The starting design is a nanobody set against helices and a loop of a PadR family transcriptional regulator from Bacillales.

Target: MEFVILGLLLLRDLTQYEIKSILERKVSPFYSASLGSIQAALKKLESGGHADRQEVVQGGRRKLVYAISDEGKRHFLDWMKADVPP

Starting nanobody: QVQLQESGGGLVAAGGSLRLSCAASGNIFRPLEMGWYRQAPGKERELVASILINGEPDYADSVKGRFTISRDNAKNTVYLAMASLKPEDTAVYYCAAIALLPDASGTGFDDITGYWGQGTQVTVSS

Computed backbone of the complex, before any changes:
């Protein structure tokens, strides 16, 4: 789950609710996209330095938006280049 | 446009073996994750096995020790080796993939989307 969420954040900044919606509608053949599971994955990405959280005011509402870090971008691209061991 | 094509299904006696293959084709760099679901009549579709781009597998408990998932990244192909087959393994088996799609320039990405194959029937006779 963490790897796919990191890939979504590579494409654009997202709230946890937007991530849930995308996983349920477009991506989730492999994941049951509960908010608890998404929050746990985002916490791991933050603590690993791969994603950052920020408050954004949009239309008078406060939202928590997640963004990929530079280290997160490097980490994801390294995964994309990984070979399957013999 | 990404397509998934399954092969290798059929009729087999209990205790027998089959190997399923699924190739991803189209405008894709590399599937992030590939795997197999199955759906028996009157039941919900369930995960059988999945495999990440780095080869890390995950299995349903019902198939552990009997099924082996693998992938060939050069061919964008996933395999499911099924051994010690039981009548309860009878289902339509669907390939699934999460794909990273290139943007219009071909130098970056603009989407991550999941795909399903058309399914292949596996029937295990008692």
């Amino acid at each position: 789950m963490e790897f796919v969420i990191l890939g979504l954040l590579l494409l654009r900044d997202l709230t946890q609710y937007e991530i849930k919606s995308i996983l349920e509608r477009k991506v989730s053949p492999f994941y049951s996209a509960s908010l608890g599971s998404i929050q746990a994955a985002l916490k791991k990405l933050e603590s690993g330095g791969h994603a950052d959280r920020q408050e954004v005011v949009q239309g008078g509402r406060r939202k928590l938006v997640y963004a990929i870090s530079d280290e997160g971008k490097r980490h994801f691209l390294d995964w994309m280049k990984a070979d399957v061991p013999p | 446009q990404v397509q998934l094509q399954e092969s290798g299904g059929g009729l087999v006696a209990a205790g027998g073996s089959l190997r399923l293959s699924c190739a991803a084709s189209g405008n894709i760099f590399r599937p992030l994750e590939m795997g197999w679901y199955r759906q028996a009549p009157g039941k919900e579709r369930e995960l059988v096995a999945s495999i990440l781009i780095n080869g890390e597998p995950d299995y349903a408990d019902s198939v552990k020790g009997r099924f082996t998932i693998s992938r060939d990244n050069a061919k964008n192909t996933v395999y499911l080796a099924m051994a010690s087959l039981k009548p309860e393994d009878t289902a339509v088996y669907y390939c699934a993939a999460i794909a990273l799609l290139p943007d219009a320039s071909g130098t970056g990405f603009d989407d991550i989307t999941g795909y399903w194959g058309q399914g292949t029937q596996v029937t295990v006779s008692s």

Numbering is sequential along each chain, not by an antibody scheme. All structures and effects here come from computation, not experiment.

The binder's CDR3 covers the target's G7, L8, L10 and L11, while its D111 forms a salt bridge and its G114 a backbone hydrogen bond with target K26. Binder E33, Y37, S50, A96 and I98 surround target F30. Binder L32 and CDR2 rest on the patch formed by target F76, W79 and M80.

## Step 1: D110S+I112M

D110S+I112M is computed to be favorable and becomes the current lead. Binder residue 110 only grazes target L11, before and after. M112 keeps target G7 and L8 and trades L11 for V27, while binder L100 picks up L11 and F109 reaches target L77. Flexible methionine may fit this hydrophobic surface better, though neither mutation is tested alone.

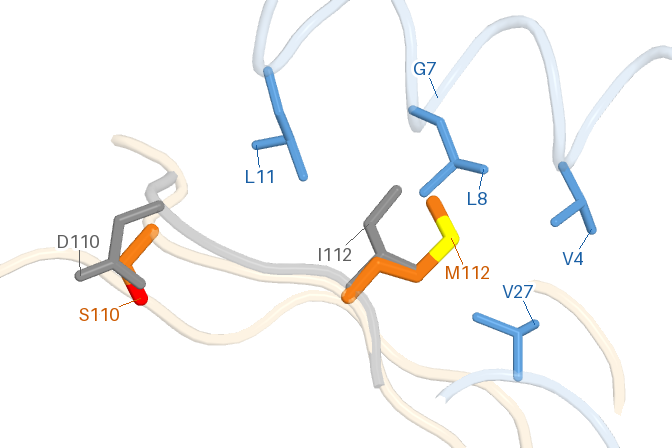
I112M and D110S near target G7, L8, L11 and V27, with old side chains gray, new ones orange and target residues blue. Dashes in these pictures mark polar contacts in a single prediction; some don't hold up in repeat predictions, and the text doesn't count them.

## Step 2: A96V+G114R

A96V+G114R is computed to be neutral, so the lead stands. V96 keeps target F30 but loses P29. R114 gives up the backbone bond to target K26, instead bonding to the R25 backbone and packing against K26 and P29. Binder Y37 loses target F30, and CDR1 rearranges its contacts with target M80. Gains and losses seem to cancel.

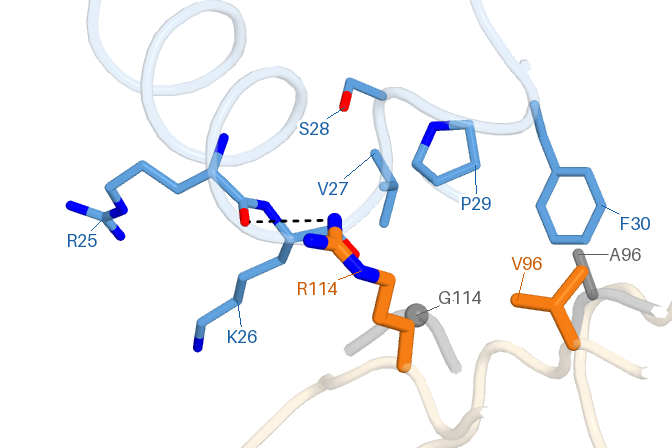
G114R and A96V beside target R25 through F30.

## Step 3: L32F+I53L+Y115D

This trio is computed to be strongly unfavorable, and no reliable pose emerges. In the lead, binder L32 and I53 share target F3 and M80, while Y115 has no steady contact. A phenylalanine could crowd that shared patch, but the cause is not isolated.

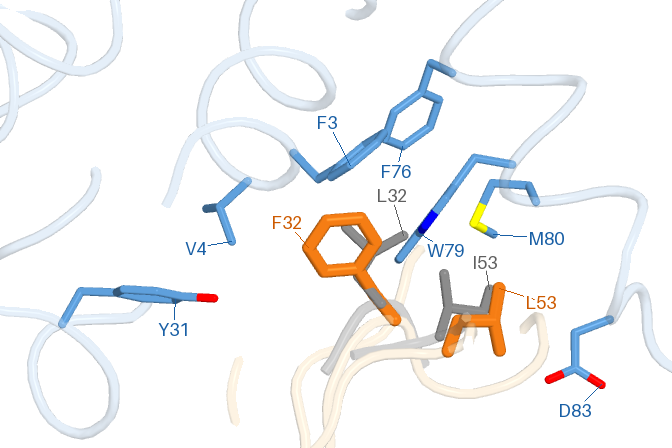
L32F and I53L near target F3, F76, W79 and M80.

## Step 4: T113Y

On its own, T113Y is computed to be favorable and is carried forward. Threonine hardly reaches target K26, whereas tyrosine packs against it. The ring probably offers a broad surface for the lysine's aliphatic stem.

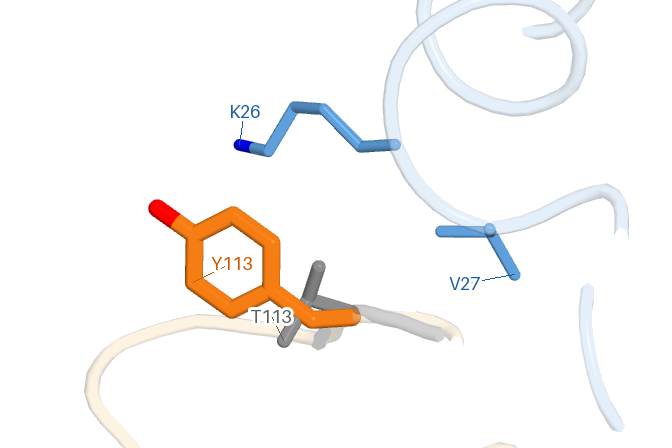
T113Y beside target K26 and V27.

## Step 5: S50R+D111F+Y115F

The combination is computed to be highly unfavorable. R50 loses serine's packing on target F30 and only brushes Y31. F111 cannot form the salt bridge to target K26, and residue 115 still has no steady partner. Either loss could outweigh the new contacts of binder E33 and M112 with target V4.

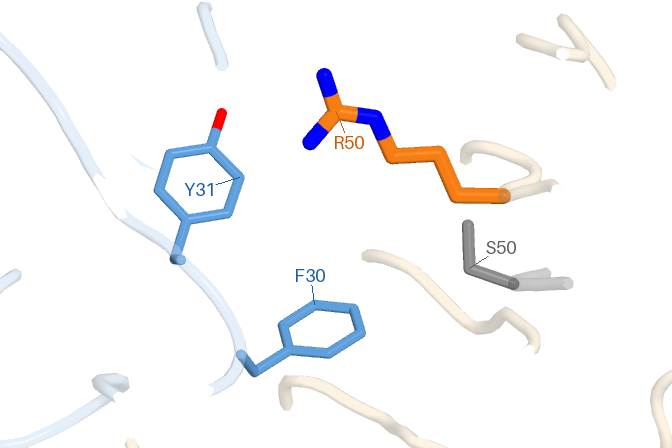
S50R next to target F30 and Y31.

## Step 6: L52I+Y113I

Together these mutations are computed to be unfavorable. I52 shifts from target W79 to F3, and binder I53 also stops packing on W79, although CDR2 gains hydrogen bonds there. I113 only skims target K26 and V27, which plausibly undoes the benefit of tyrosine.

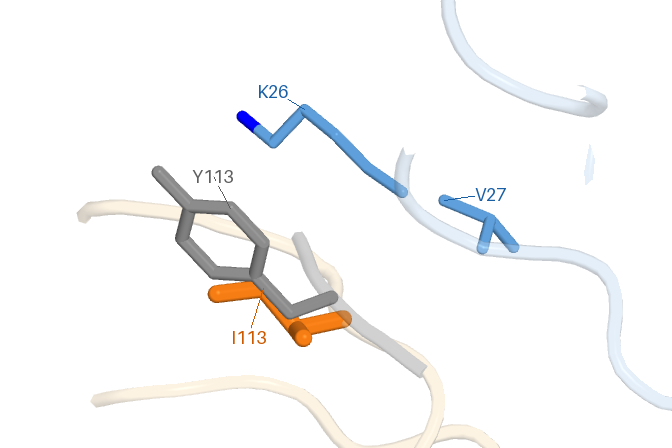
Y113I beside target K26 and V27.

## Step 7: F29W

F29W in the binder's CDR1 is computed to be unfavorable. Both rings make only marginal contact with target M80. Binder F109 loses target L77, but the local contacts do not explain the result.

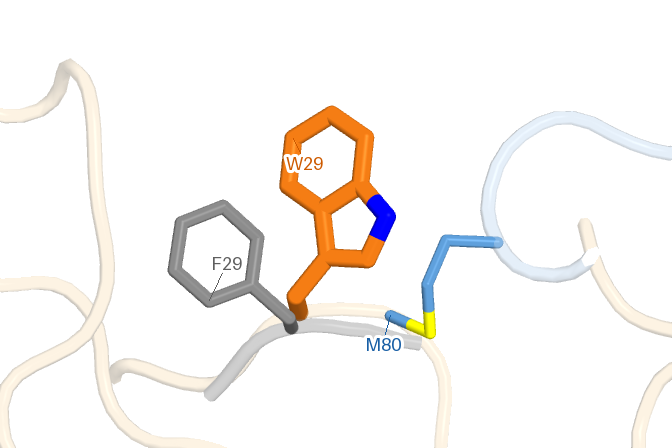
Binder F29W near target M80.

## Step 8: I53L

Alone, I53L is computed to make no appreciable difference and is not kept. Leucine holds target W79 and M80 but loses F3, and binder L32 moves from F3 to W79. This tolerance points to L32F, Y115D or the combination as the problem in step 3.

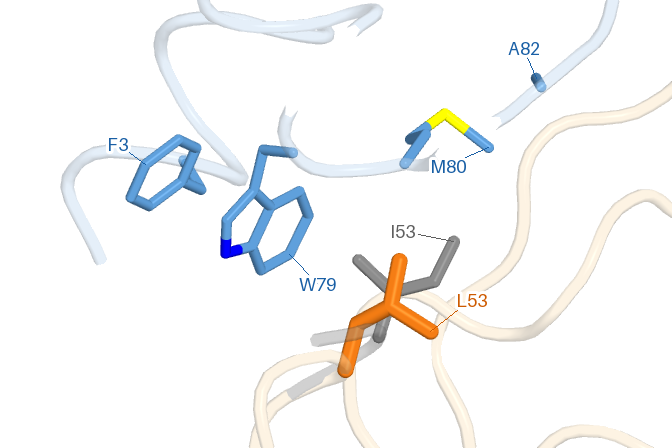
I53L against target F3, W79 and M80.

## Step 9: L32K+N54Q+A96V

These three are computed to be unfavorable. K32 hydrogen-bonds to the backbone of target W79, M80 and A82, but loses leucine's packing on F3 and F76. Q54 leaves target W79, as does binder I53, while V96 keeps alanine's contacts. The new polar contacts, including a salt bridge from binder R30 to target D83, apparently cannot replace the hydrophobic packing.

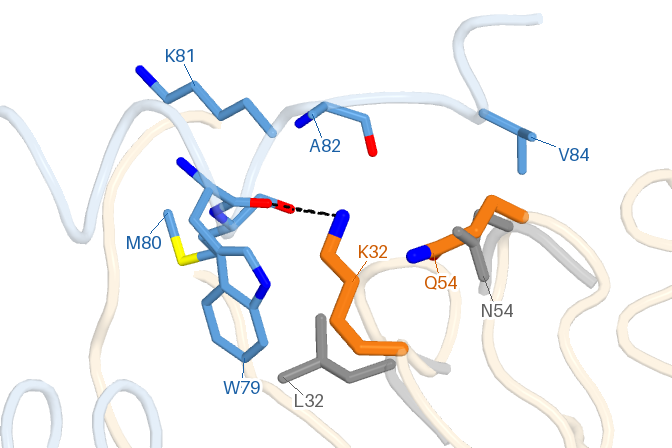
L32K and N54Q near target W79, M80, A82 and V84, with the old binder laid onto the new pose.

## Step 10: I53L+M112F+G114D

This set is computed to be very unfavorable, leaving the binder without a dependable pose. Since I53L alone is tolerated, suspicion falls on CDR3. A rigid ring may not fit where M112 meets target G7, L8 and V27, and aspartate may disturb the backbone pairing with target K26.

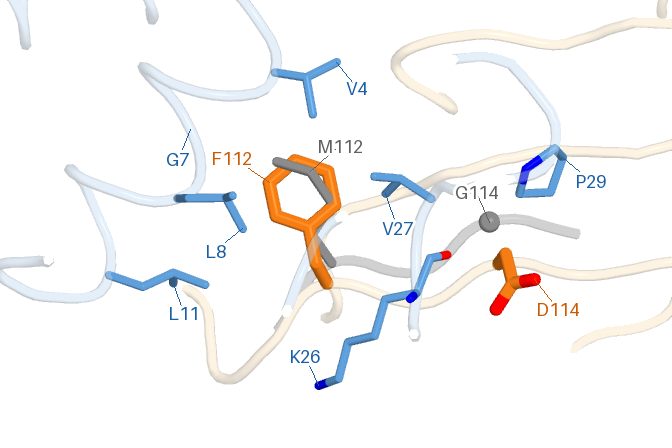
M112F and G114D near target G7, L8, K26 and V27.

## Step 11: P31V+E33Q+F109Y

P31V+E33Q+F109Y is computed to be strongly favorable and gives a new lead. Y109 hydrogen-bonds to the backbone of target G7 and packs on G7, L10, L11 and F76, where phenylalanine met L10 and L77. Q33 keeps the hydrogen bond to target Y31 and adds packing against it. Binder residue 31 has no steady contact in either form, and binder Y37 loses target P29. The hydroxyl may anchor the ring, but the gain belongs to the three mutations jointly.

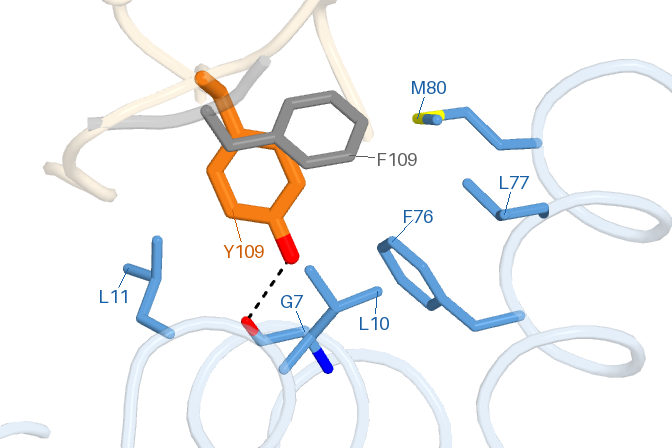
F109Y among target G7, L10, L11, F76 and L77.

## Step 12: G114K

G114K by itself is computed to be severely unfavorable. No trustworthy pose remains to show what becomes of the backbone bond to target K26. Charge alone is a doubtful explanation, since arginine was tolerated here in step 2, alongside A96V in an earlier lead.

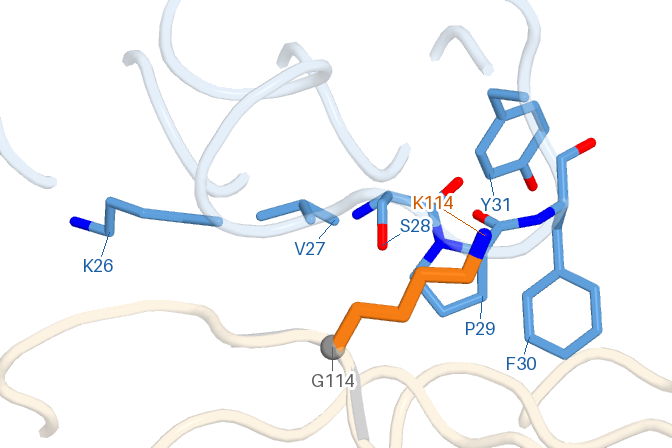
G114K near target K26 through Y31, with the variant laid onto the earlier design's pose.

## Step 13: G114E

G114E is also computed to be strongly unfavorable. Yet E114 keeps the backbone bond to target K26, packs on K26 and P29, and hydrogen-bonds to S28. Binder Y37 shifts its hydrogen bond from target F30 to P29. These contacts do not account for so large a drop.

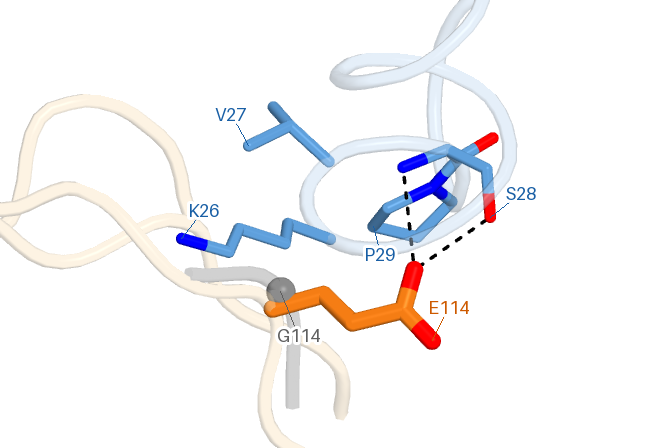
G114E beside target K26, S28 and P29.

## Step 14: I53V+D111V+M112L

The three mutations are computed to be highly unfavorable. V53 retains target W79 and M80, but V111 loses the salt bridge to target K26 and L112 loses target G7. As in step 5, a large drop accompanies removal of the aspartate, which suggests, without isolating it, that the charge pair matters.

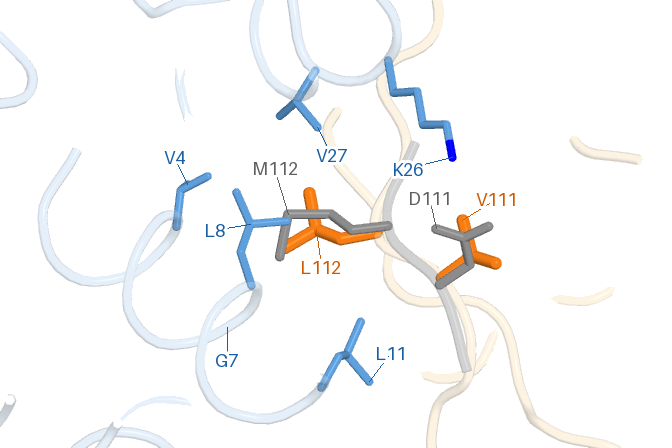
M112L and D111V near target G7, L8, L11 and K26.

## Step 15: R30S+Q33E+Y113T

R30S+Q33E+Y113T is computed to be unfavorable. Binder S30 and F29 lose their packing on target M80, and T113 falls away from target K26. E33 makes the same contacts as glutamine. Reversing step 4 probably contributes to the loss.

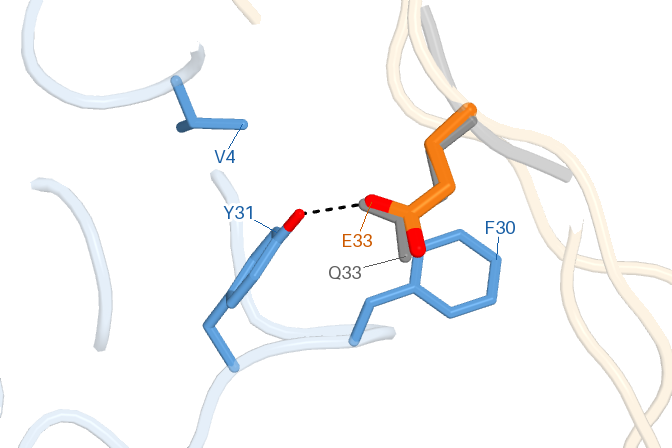
Q33E next to target F30 and Y31.

## Step 16: L52F+Y109F+M112I

This combination is computed to be unfavorable. F52 still rests on target W79. F109 keeps all of tyrosine's packing but lacks the hydrogen bond to target G7, and I112 loses target V4 and V27. The outcome fits a role for the hydroxyl, for methionine's reach, or for both.

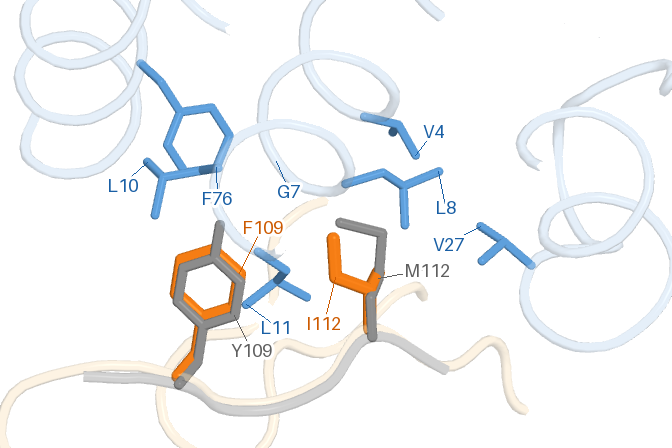
M112I and Y109F near target V4, G7, L11, V27 and F76.

## The resulting design

The best design is the lead from step 11, carrying P31V+E33Q+F109Y+D110S+I112M+T113Y. It is computed to be far more favorable than the start, with a confidently predicted interface.

Final nanobody: QVQLQESGGGLVAAGGSLRLSCAASGNIFRVLQMGWYRQAPGKERELVASILINGEPDYADSVKGRFTISRDNAKNTVYLAMASLKPEDTAVYYCAAIALLPDASGTGYSDMYGYWGQGTQVTVSS

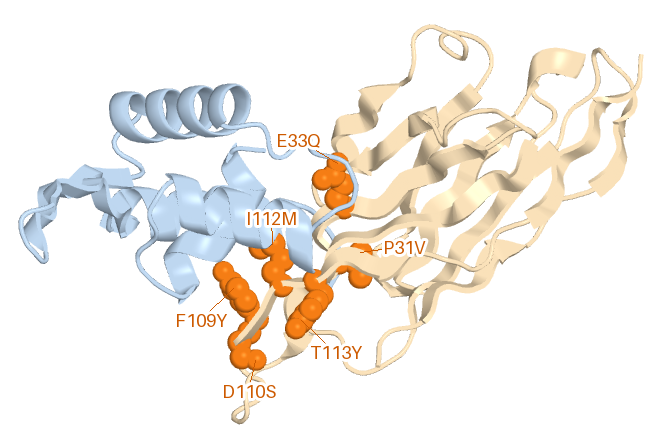
The whole final complex, with the target pale blue, the binder pale orange and side chains that differ from the start as orange spheres.

The predictions favor a CDR3 that covers the target's hydrophobic helix surface, with tyrosine at binder 109 bonding to the G7 backbone and flexible methionine at 112 spanning V4, G7, L8 and V27. Target K26 is best met in three ways: an acid at binder 111, an aromatic ring at 113 and a backbone bond from glycine at 114. Around target F30 and Y31, the favored design has small residues at binder 50 and 96, Y37 and I98 for packing, and a hydrogen-bonding side chain at 33. Target F76, W79 and M80 suit aliphatic residues at binder 32, 52 and 53.

The predictions argue against lysine or glutamate at binder 114, tryptophan at 29 and a return to threonine at 113. Less firmly, because these were tested only in combinations, they disfavor removing D111, putting arginine at 50, or replacing L32 or M112. Extra hydrogen bonds alone do not ensure a better predicted interface.